# Exploring an antibody interface with a Clostridium putative metallo-hydrolase

The target is a putative metallo-hydrolase from Clostridium sp., possibly just one domain of it: MKFIEQRKMAFGKMKRADHFLKEGDEFIFSGKKVEIIETPGHSRGSLSYYVDGLLFSGDVLFQNSVGRTDLPGGNMEELLYSIKEKLMKLPGETRVFPGHGPETTLAMEKAFNGYLR

The starting antibody Fv, with its heavy chain (HC) and light chain (LC) each numbered sequentially: VH: QVQLQESGPGLVKPSETLSLTCTVSGYSLSGFGLWGWIRQPPGKGLEWIGSIFSAGLATYNPSLKTRVTISVDTSKNQFSLKLSSVTAADTAVYYCARLGFSFGDTPVPDILAFDIWGQGTMVTVSS VL: QSALTQPPSASGSPGQSVTISCTGTSSLIGNNNFISWYQQHPGKAPKLMIYEVSKRPSGVPDRFSGSKSGNTASLTVSGLQAEDEADYYCSSLQRNFISVFGGGTKLTVL

Predicted complex (target, then binder):
């Protein structure tokens, strides 16, 4: 959907602001409250954004995969904690829009993602 | 104890819409859940029709998806099946069932299979 | 017909063991552990007997066991009893929670 692609573009352009945002911060985007979730493990500063039942996970969670952790600041244990203990606290029906690749849901990834099972 | 009960007309005319409701007792549909419809023509095997999350996200058997709608009514604690443009081939026993899957704090077992079934209701498509 | 192939029938005498096969693709069986088996007596709803290849729900006797090798899942009923006479269906749960049922096997106790 064009609306979803515009949200992905907007959150991508907030890359510099990510360095100053923290968990618990909120802001308004297109009239909707956006929740910020610190999801380190791919990078120390990785953030995920939750708004209106939609999760923009960047390079943290993908369909059937997770973010790479072999770059500086990467840590698989930390990444899995971010996903399992933070993102999976959101409703299971939450639609997930990764930075690239197909959309998914949290329930689908809990059930079928090999990194999370 | 969670129980499921199918209801709806037992006779449907060709080209019309088959409409069934599953009433859930012992569990609130405002909570997380996955709910399915499965049918069985007389003397034949089981066929999955579709499943729906309590929150309303549905998936359908690709062979039926152009004719199927599954929906949830949390206020009545029911989920429903509509199958349009029926023919004699749609004559079957229709079952509703729970797909056992745990997410968050739900008391549902994490089985990833249909662990609770209704008793089934026969629907005949005939003029 | 079904993408999961079961023999149409199987039989055994009381006390014997019978194995029912369920063959599919790598996506349906070989690389997927969400395989389940259902028992259905005439006129009754299906009952879950095995999930996740080999796990038994509470209340299912341990003479029912499941396994998988390659693209074939198997249900074994040991110590066969008269009440085991029923239809048996395998099922595979796919991504997006799509479910596929096998064609079914009628088990006769001789």
């Amino acid at each position: 959907m064009k609306f979803i692609e515009q949200r992905k573009m907007a959150f991508g352009k907030m890359k510099r602001a990510d360095h100053f945002l923290k968990e618990g911060d909120e802001f308004i985007f297109s009239g909707k409250k956006v929740e910020i979730i610190e999801t380190p493990g791919h990078s120390r500063g990785s953030l995920s954004y939750y708004v209106d039942g939609l999760l923009f996970s960047g390079d943290v969670l993908f369909q059937n995969s997770v973010g790479r952790t072999d770059l500086p600041g990467g840590n698989m244990e930390e990444l899995l904690y971010s996903i399992k203990e933070k993102l999976m606290k959101l409703p299971g029906e939450t639609r997930v829009f990764p930075g690239h690749g197909p959309e998914t849901t949290l329930a689908m990834e809990k059930a079928f993602n090999g990194y999370l099972r | 104890q969670v129980q499921l009960q199918e209801s709806g007309p037992g006779l449907v005319k060709p080209s019309e819409t088959l409409s069934l409701t599953c009433t859930v007792s012992g569990y609130s549909l405002s909570g997380f859940g996955l709910w399915g419809w499965i049918r069985q023509p007389p003397g034949k095997g089981l066929e999955w029709i579709g499943s729906i999350f309590s929150a309303g996200l549905a998936t359908y058997n690709p062979s039926l998806k152009t004719r199927v709608t599954i929906s949830v009514d949390t206020s009545k604690n029911q989920f429903s099946l509509k199958l349009s443009s029926v023919t004699a081939a749609d004559t079957a026993v229709y079952y509703c069932a729970r797909l056992g899957f745990s997410f968050g704090d739900t008391p549902v077992p994490d089985i990833l299979a249909f662990d609770i079934w209704g008793q089934g209701t026969m629907v005949t498509v005939s003029s | 017909q079904s993408a999961l192939t079961q023999p149409p029938s199987a039989s055994g005498s009381p006390g014997q063991s019978v194995t029912i096969s369920c063959t599919g693709t790598s996506s349906l069986i070989g690389n997927n552990n969400f395989i389940s088996w259902y028992q259905q007596h005439p006129g009754k709803a299906p009952k879950l007997m095995i999930y996740e290849v080999s796990k038994r729900p509470s209340g299912v006797p341990d003479r029912f066991s499941g396994s998988k090798s390659g693209n074939t899942a198997s249900l074994t009923v040991s110590g066969l009893q008269a009440e085991d006479e029923a239809d048996y269906y395998c099922s595979s749960l796919q991504r997006n929670f799509i479910s596929v049922f096998g064609g079914g096997t009628k088990l006769t106790v001789l």

All structures and binding outcomes here are computed predictions, with no experimental measurements behind them.

## Variant 1: LC arginine 95 to serine

Changing LC arginine 95 to serine, in CDR-L3, is predicted to impair binding. The arginine forms a salt bridge with target Glu109, hydrogen-bonds to Asn64 and lies against Gln63 and Met108. Serine, short and uncharged, touches only target Phe112. A new salt bridge between HC Asp105 and target Lys89 apparently cannot compensate, and the starting design remains the parent sequence, the best so far.

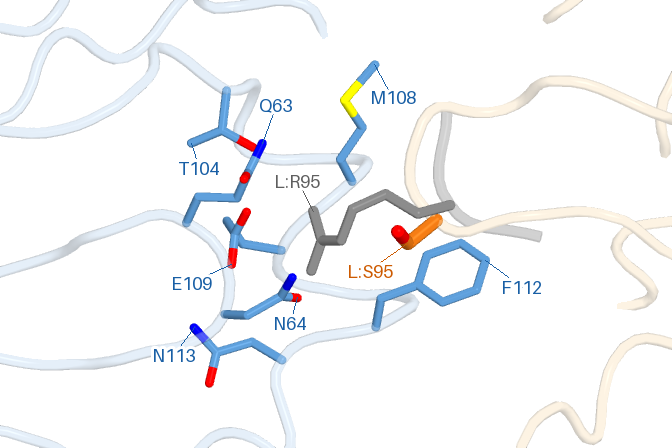
LC arginine 95 (gray) to serine (orange), with target residues including Asn64, Glu109 and Phe112 in blue. Throughout, dashed lines are the polar contacts of just the one model drawn; the text counts only contacts that most of the models share.

## Variant 2: HC phenylalanine 103 to tryptophan

With HC phenylalanine 103 changed to tryptophan, predicted affinity rises. This CDR-H3 residue sits among target Met88, Pro91, Gly92, Leu106, Ala107 and Lys110. Tryptophan keeps those neighbors and adds a hydrogen bond to the backbone of target Leu90, which phenylalanine's ring cannot make. That bond and the broader ring probably outweigh HC Phe101 losing touch with target Ala111. This variant becomes the parent sequence.

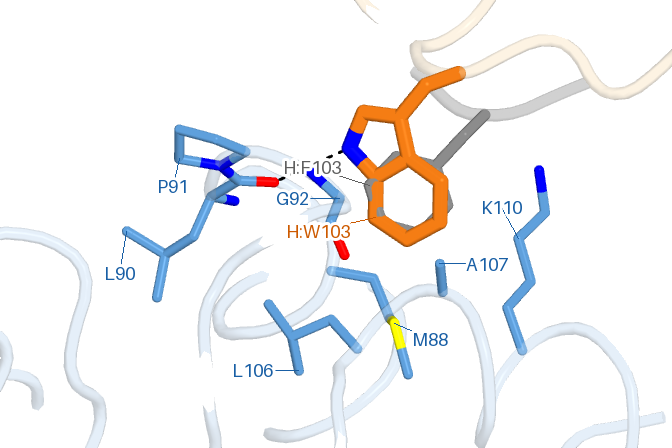
HC phenylalanine 103 to tryptophan, among target Met88, Leu90, Pro91 and Lys110.

## Variant 3: LC arginine 95 to isoleucine

Replacing LC arginine 95 with isoleucine weakens the modelled interaction. Isoleucine still rests on target Met108, but loses Gln63 and the polar links to Asn64 and Glu109. Hydrophobic contact alone seems a poor substitute for arginine's charged tip.

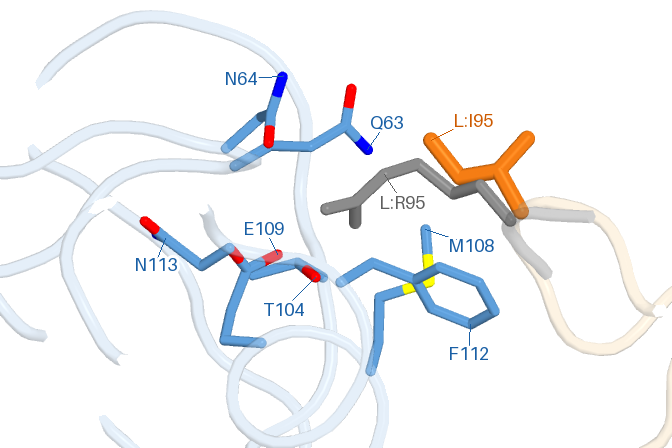
LC arginine 95 to isoleucine, near target Asn64, Met108 and Glu109.

## Variant 4: HC phenylalanine 32 to lysine

The change of HC phenylalanine 32 to lysine, in CDR-H1, comes out far behind in the prediction. In the parent sequence, the ring covers target Gly92, Glu93 and Ala107. Lysine finds no lasting partner, despite the nearby glutamate, although HC Asp105 picks up contact with target Lys89. A flat ring likely suits this patch better than a flexible, charged chain.

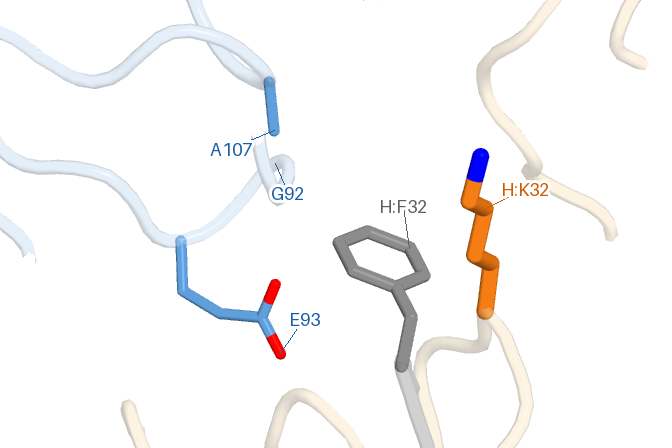
HC phenylalanine 32 to lysine, beside target Gly92, Glu93 and Ala107.

## Variant 5: HC phenylalanine 53 to asparagine

Changing HC phenylalanine 53 to asparagine, in CDR-H2, is expected to give a much weaker binder. Phenylalanine leans on target Glu93 and Ala107, whereas the variant cannot be placed reliably on the target at all. Losing a broad nonpolar surface is a plausible cause, but there are no dependable new contacts to inspect.

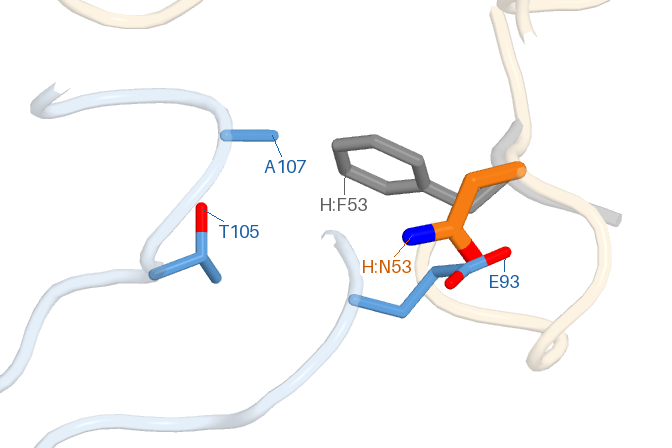
HC phenylalanine 53 to asparagine, laid onto the parent's pose near target Glu93, Thr105 and Ala107.

## Variant 6: HC leucine 112 to isoleucine

When HC leucine 112 is changed to isoleucine, in CDR-H3, predicted affinity falls. Leucine touches target Ala111; isoleucine makes no consistent contact, and the antibody shifts. HC Phe101 leaves target Ala107 and Lys110, and HC Trp103 leaves Met88. New contacts form, from HC Phe53, Thr106 and Pro107 to target Thr105, Lys110 and Lys89 respectively. Since the two side chains are isomers, shape probably matters here: isoleucine branches closer to the backbone.

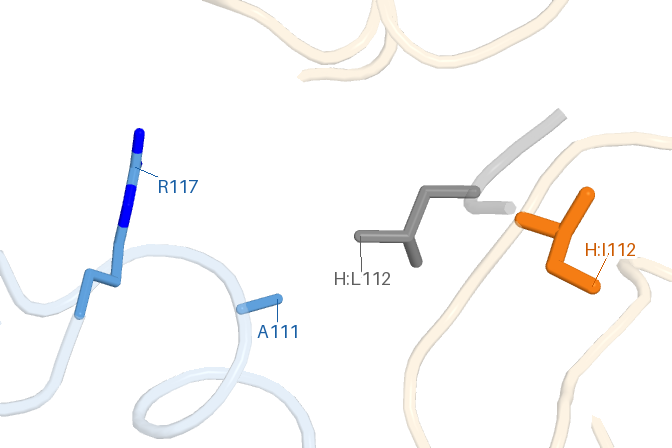
HC leucine 112 to isoleucine, near target Ala111 and Arg117.

## Variant 7: HC tryptophan 103 to tyrosine

Changing HC tryptophan 103 to tyrosine leaves predicted binding about level. Tyrosine keeps the same packing partners and hydrogen-bonds to the target backbone at Met88 as well as Leu90. Meanwhile, target Ala111 gains HC Phe101 and loses LC Phe34. An aromatic ring with a hydrogen-bond donor seems to be the useful feature, and both residues supply it. The parent sequence keeps tryptophan.

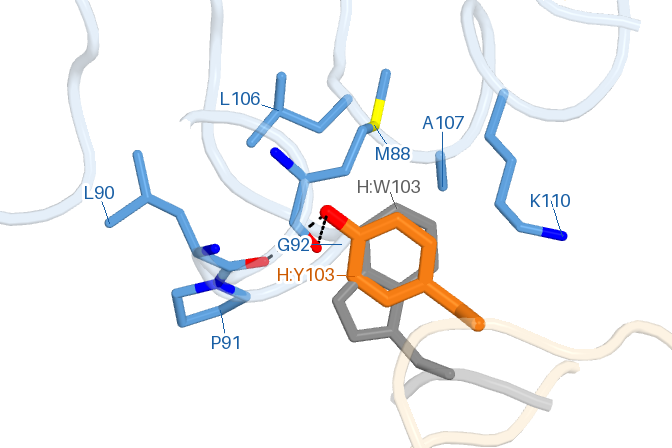
HC tryptophan 103 to tyrosine, with target Met88, Leu90 and Leu106.

## Variant 8: LC arginine 95 to serine

The change of LC arginine 95 to serine, now alongside HC Trp103, comes out behind in the prediction. Serine again trades arginine's partners, including target Asn64 and Glu109, for Phe112 alone, and LC Asn96 also loses target Met108. Arginine's advantage holds with either phenylalanine or tryptophan at HC 103.

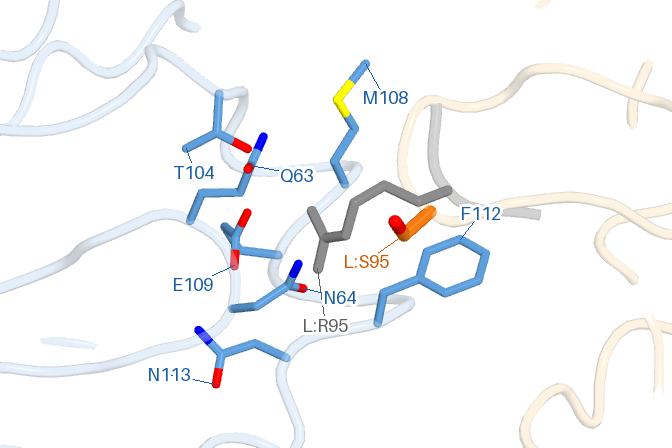
LC arginine 95 to serine, with target Asn64, Met108, Glu109 and Phe112.

## Variant 9: LC asparagine 96 to methionine

With LC asparagine 96 changed to methionine, the modelled interaction is essentially as strong as before. Both residues touch target Met108, and the adjacent LC Arg95 gains contact with target Phe112. A polar and a nonpolar side chain performing alike suggests a tolerant position. Asparagine stays.

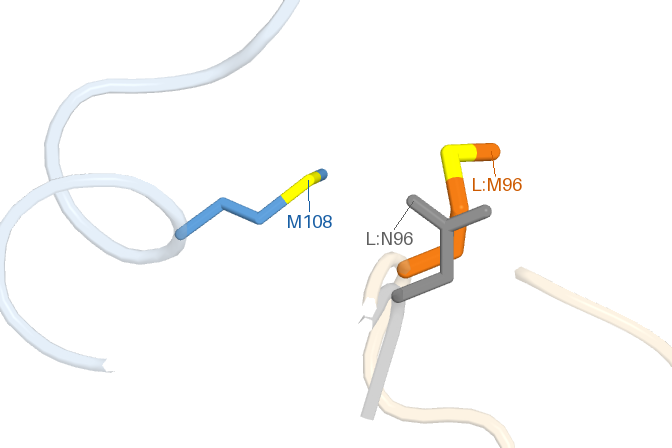
LC asparagine 96 to methionine, next to target Met108.

## Variant 10: LC phenylalanine 97 to tyrosine

Changing LC phenylalanine 97 to tyrosine, in CDR-L3, is predicted to impair binding severely. Phenylalanine lies on a hydrophobic helix face formed by target Ala107, Met108, Ala111 and Phe112. Tyrosine adds hydrogen bonds to the backbone of Ala107 and Met108 but loses Ala111. Burying a hydroxyl here may cost more than those bonds return, though the contacts hardly explain so large a drop.

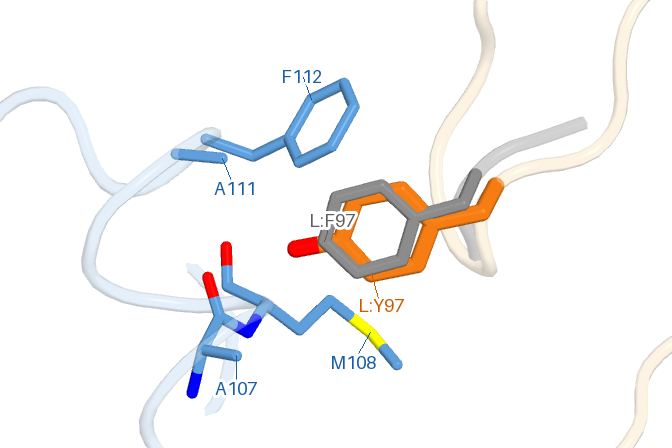
LC phenylalanine 97 to tyrosine, against target Ala107, Met108, Ala111 and Phe112.

## Variant 11: LC phenylalanine 97 to isoleucine

Predicted affinity falls steeply on changing LC phenylalanine 97 to isoleucine. The parent's ring spans the target helix from Ala107 to Phe112, while this variant settles into no trustworthy binding position. Being hydrophobic appears insufficient; a smaller, branched side chain probably cannot cover the same surface.

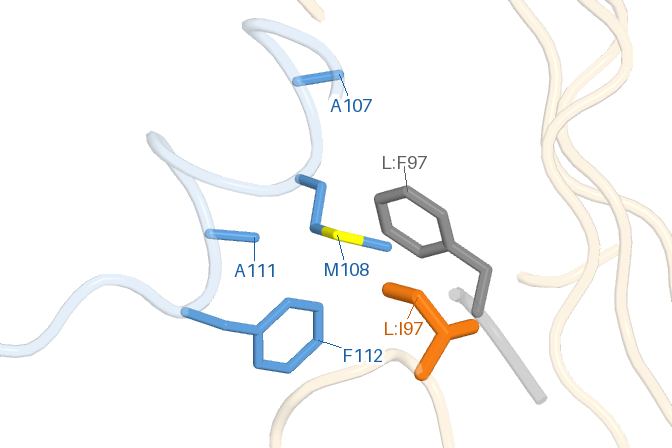
LC phenylalanine 97 to isoleucine, with target Ala107, Met108, Ala111 and Phe112.

## Variant 12: HC aspartate 105 to tyrosine

Changing HC aspartate 105 to tyrosine, in CDR-H3, strengthens the modelled interaction. Aspartate forms a salt bridge with target Lys89. Tyrosine instead nestles against target Lys84, Met88 and Lys110 and hydrogen-bonds to the backbone of Leu116. Lysines have long hydrocarbon stems, which may offer a ring more than an exposed charge pair provides.

Nearby, the HC Gly104 backbone gains a hydrogen bond to target Lys110. HC Phe101 replaces LC Phe34 on target Ala111, and LC Arg95 reaches target Phe112. This variant becomes the parent sequence.

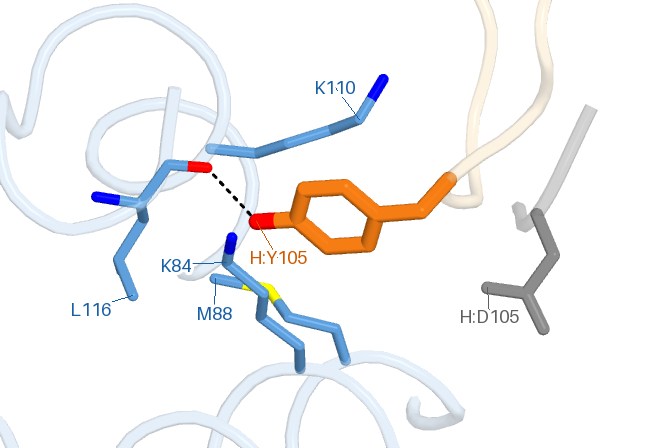
HC aspartate 105 to tyrosine, with the old binder laid onto the new pose beside target Lys84, Met88, Lys110 and Leu116.

## Variant 13: HC leucine 112 to serine

The variant changing HC leucine 112 to serine is expected to be a far weaker binder. Leucine touches only target Ala111, yet with serine the model finds no convincing arrangement of the complex. Together with the isoleucine result, this suggests that leucine's bulk and shape help support CDR-H3.

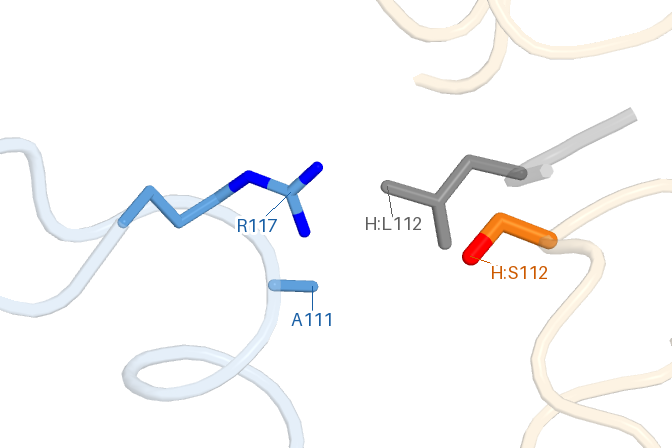
HC leucine 112 to serine, near target Ala111 and Arg117.

## Variant 14: HC alanine 55 to threonine

Changing HC alanine 55 to threonine, in CDR-H2, sharply weakens the modelled interaction. Both residues touch target Glu93, but HC Phe53 now loses that glutamate, and HC Tyr105 loses its hydrogen bond to target Leu116. The bulkier, branched threonine may nudge the antibody out of its close fit.

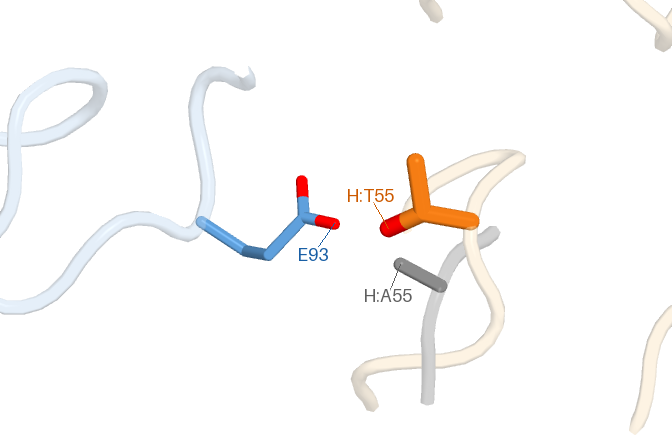
HC alanine 55 to threonine, beside target Glu93.

## Variant 15: LC phenylalanine 97 to tryptophan

Changing LC phenylalanine 97 to tryptophan makes little difference to predicted affinity. The larger ring retains target Ala107, Met108, Ala111 and Phe112, so size alone is unlikely to explain tyrosine's poor showing; the placement of its hydroxyl is a likelier cause. The parent sequence keeps phenylalanine.

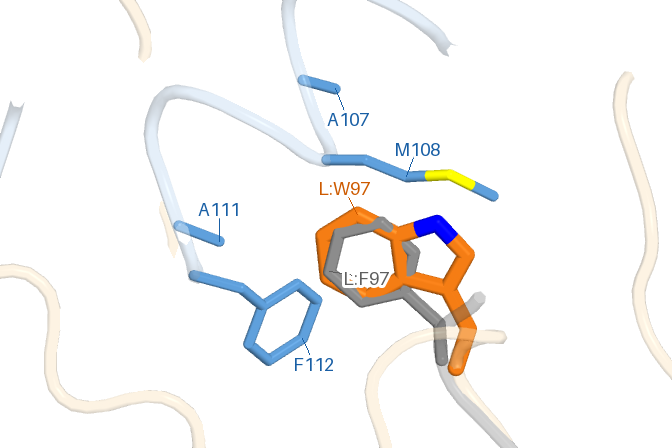
LC phenylalanine 97 to tryptophan, on target Ala107, Met108, Ala111 and Phe112.

## What this target wants

The best design is variant 12, carrying HC phenylalanine 103 to tryptophan and HC aspartate 105 to tyrosine. It comes out far ahead of the start in the prediction, with moderate confidence in its modelled interface.

Its sequence: VH: QVQLQESGPGLVKPSETLSLTCTVSGYSLSGFGLWGWIRQPPGKGLEWIGSIFSAGLATYNPSLKTRVTISVDTSKNQFSLKLSSVTAADTAVYYCARLGFSWGYTPVPDILAFDIWGQGTMVTVSS VL: QSALTQPPSASGSPGQSVTISCTGTSSLIGNNNFISWYQQHPGKAPKLMIYEVSKRPSGVPDRFSGSKSGNTASLTVSGLQAEDEADYYCSSLQRNFISVFGGGTKLTVL

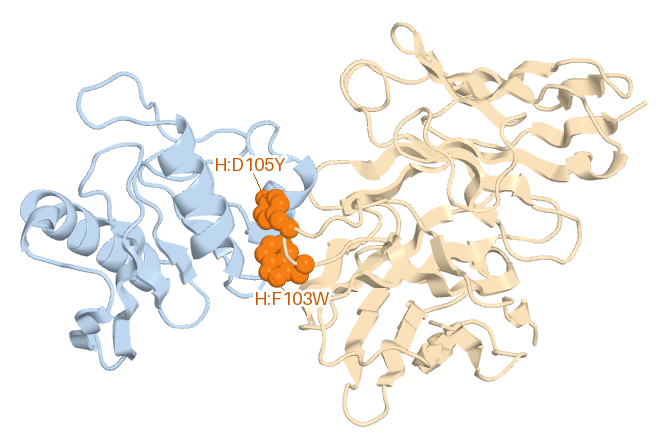
The final complex, with the target in pale blue, the antibody in pale orange and the changed side chains HC Trp103 and Tyr105 as orange spheres.

The predictions favor aromatic rings on and around the target helix from Leu106 to Phe112. HC 103 suits tryptophan or tyrosine, which pack well and bond to the target backbone at Leu90. HC 105 prefers tyrosine to aspartate, and LC 97 accepts phenylalanine or tryptophan. LC 95 does best with arginine, reaching target Asn64 and Glu109, while LC 96 tolerates asparagine or methionine.

They also favor keeping HC Phe53, the small HC Ala55, HC Leu112 and HC Phe32, although the last has no steady target contact in the final model. In that model, HC Phe101 and Asp110 engage target Lys110, LC Phe34 and Leu93 meet Phe112, and LC Glu52 pairs with Arg117; none of these antibody positions was varied.

The changes to avoid, by these predictions, are swapping the interface rings for nonaromatic residues, removing the LC 95 arginine, and assuming that similar residues are interchangeable. Tyrosine at LC 97, isoleucine at HC 112 and threonine at HC 55 all look conservative, yet each lowers predicted affinity.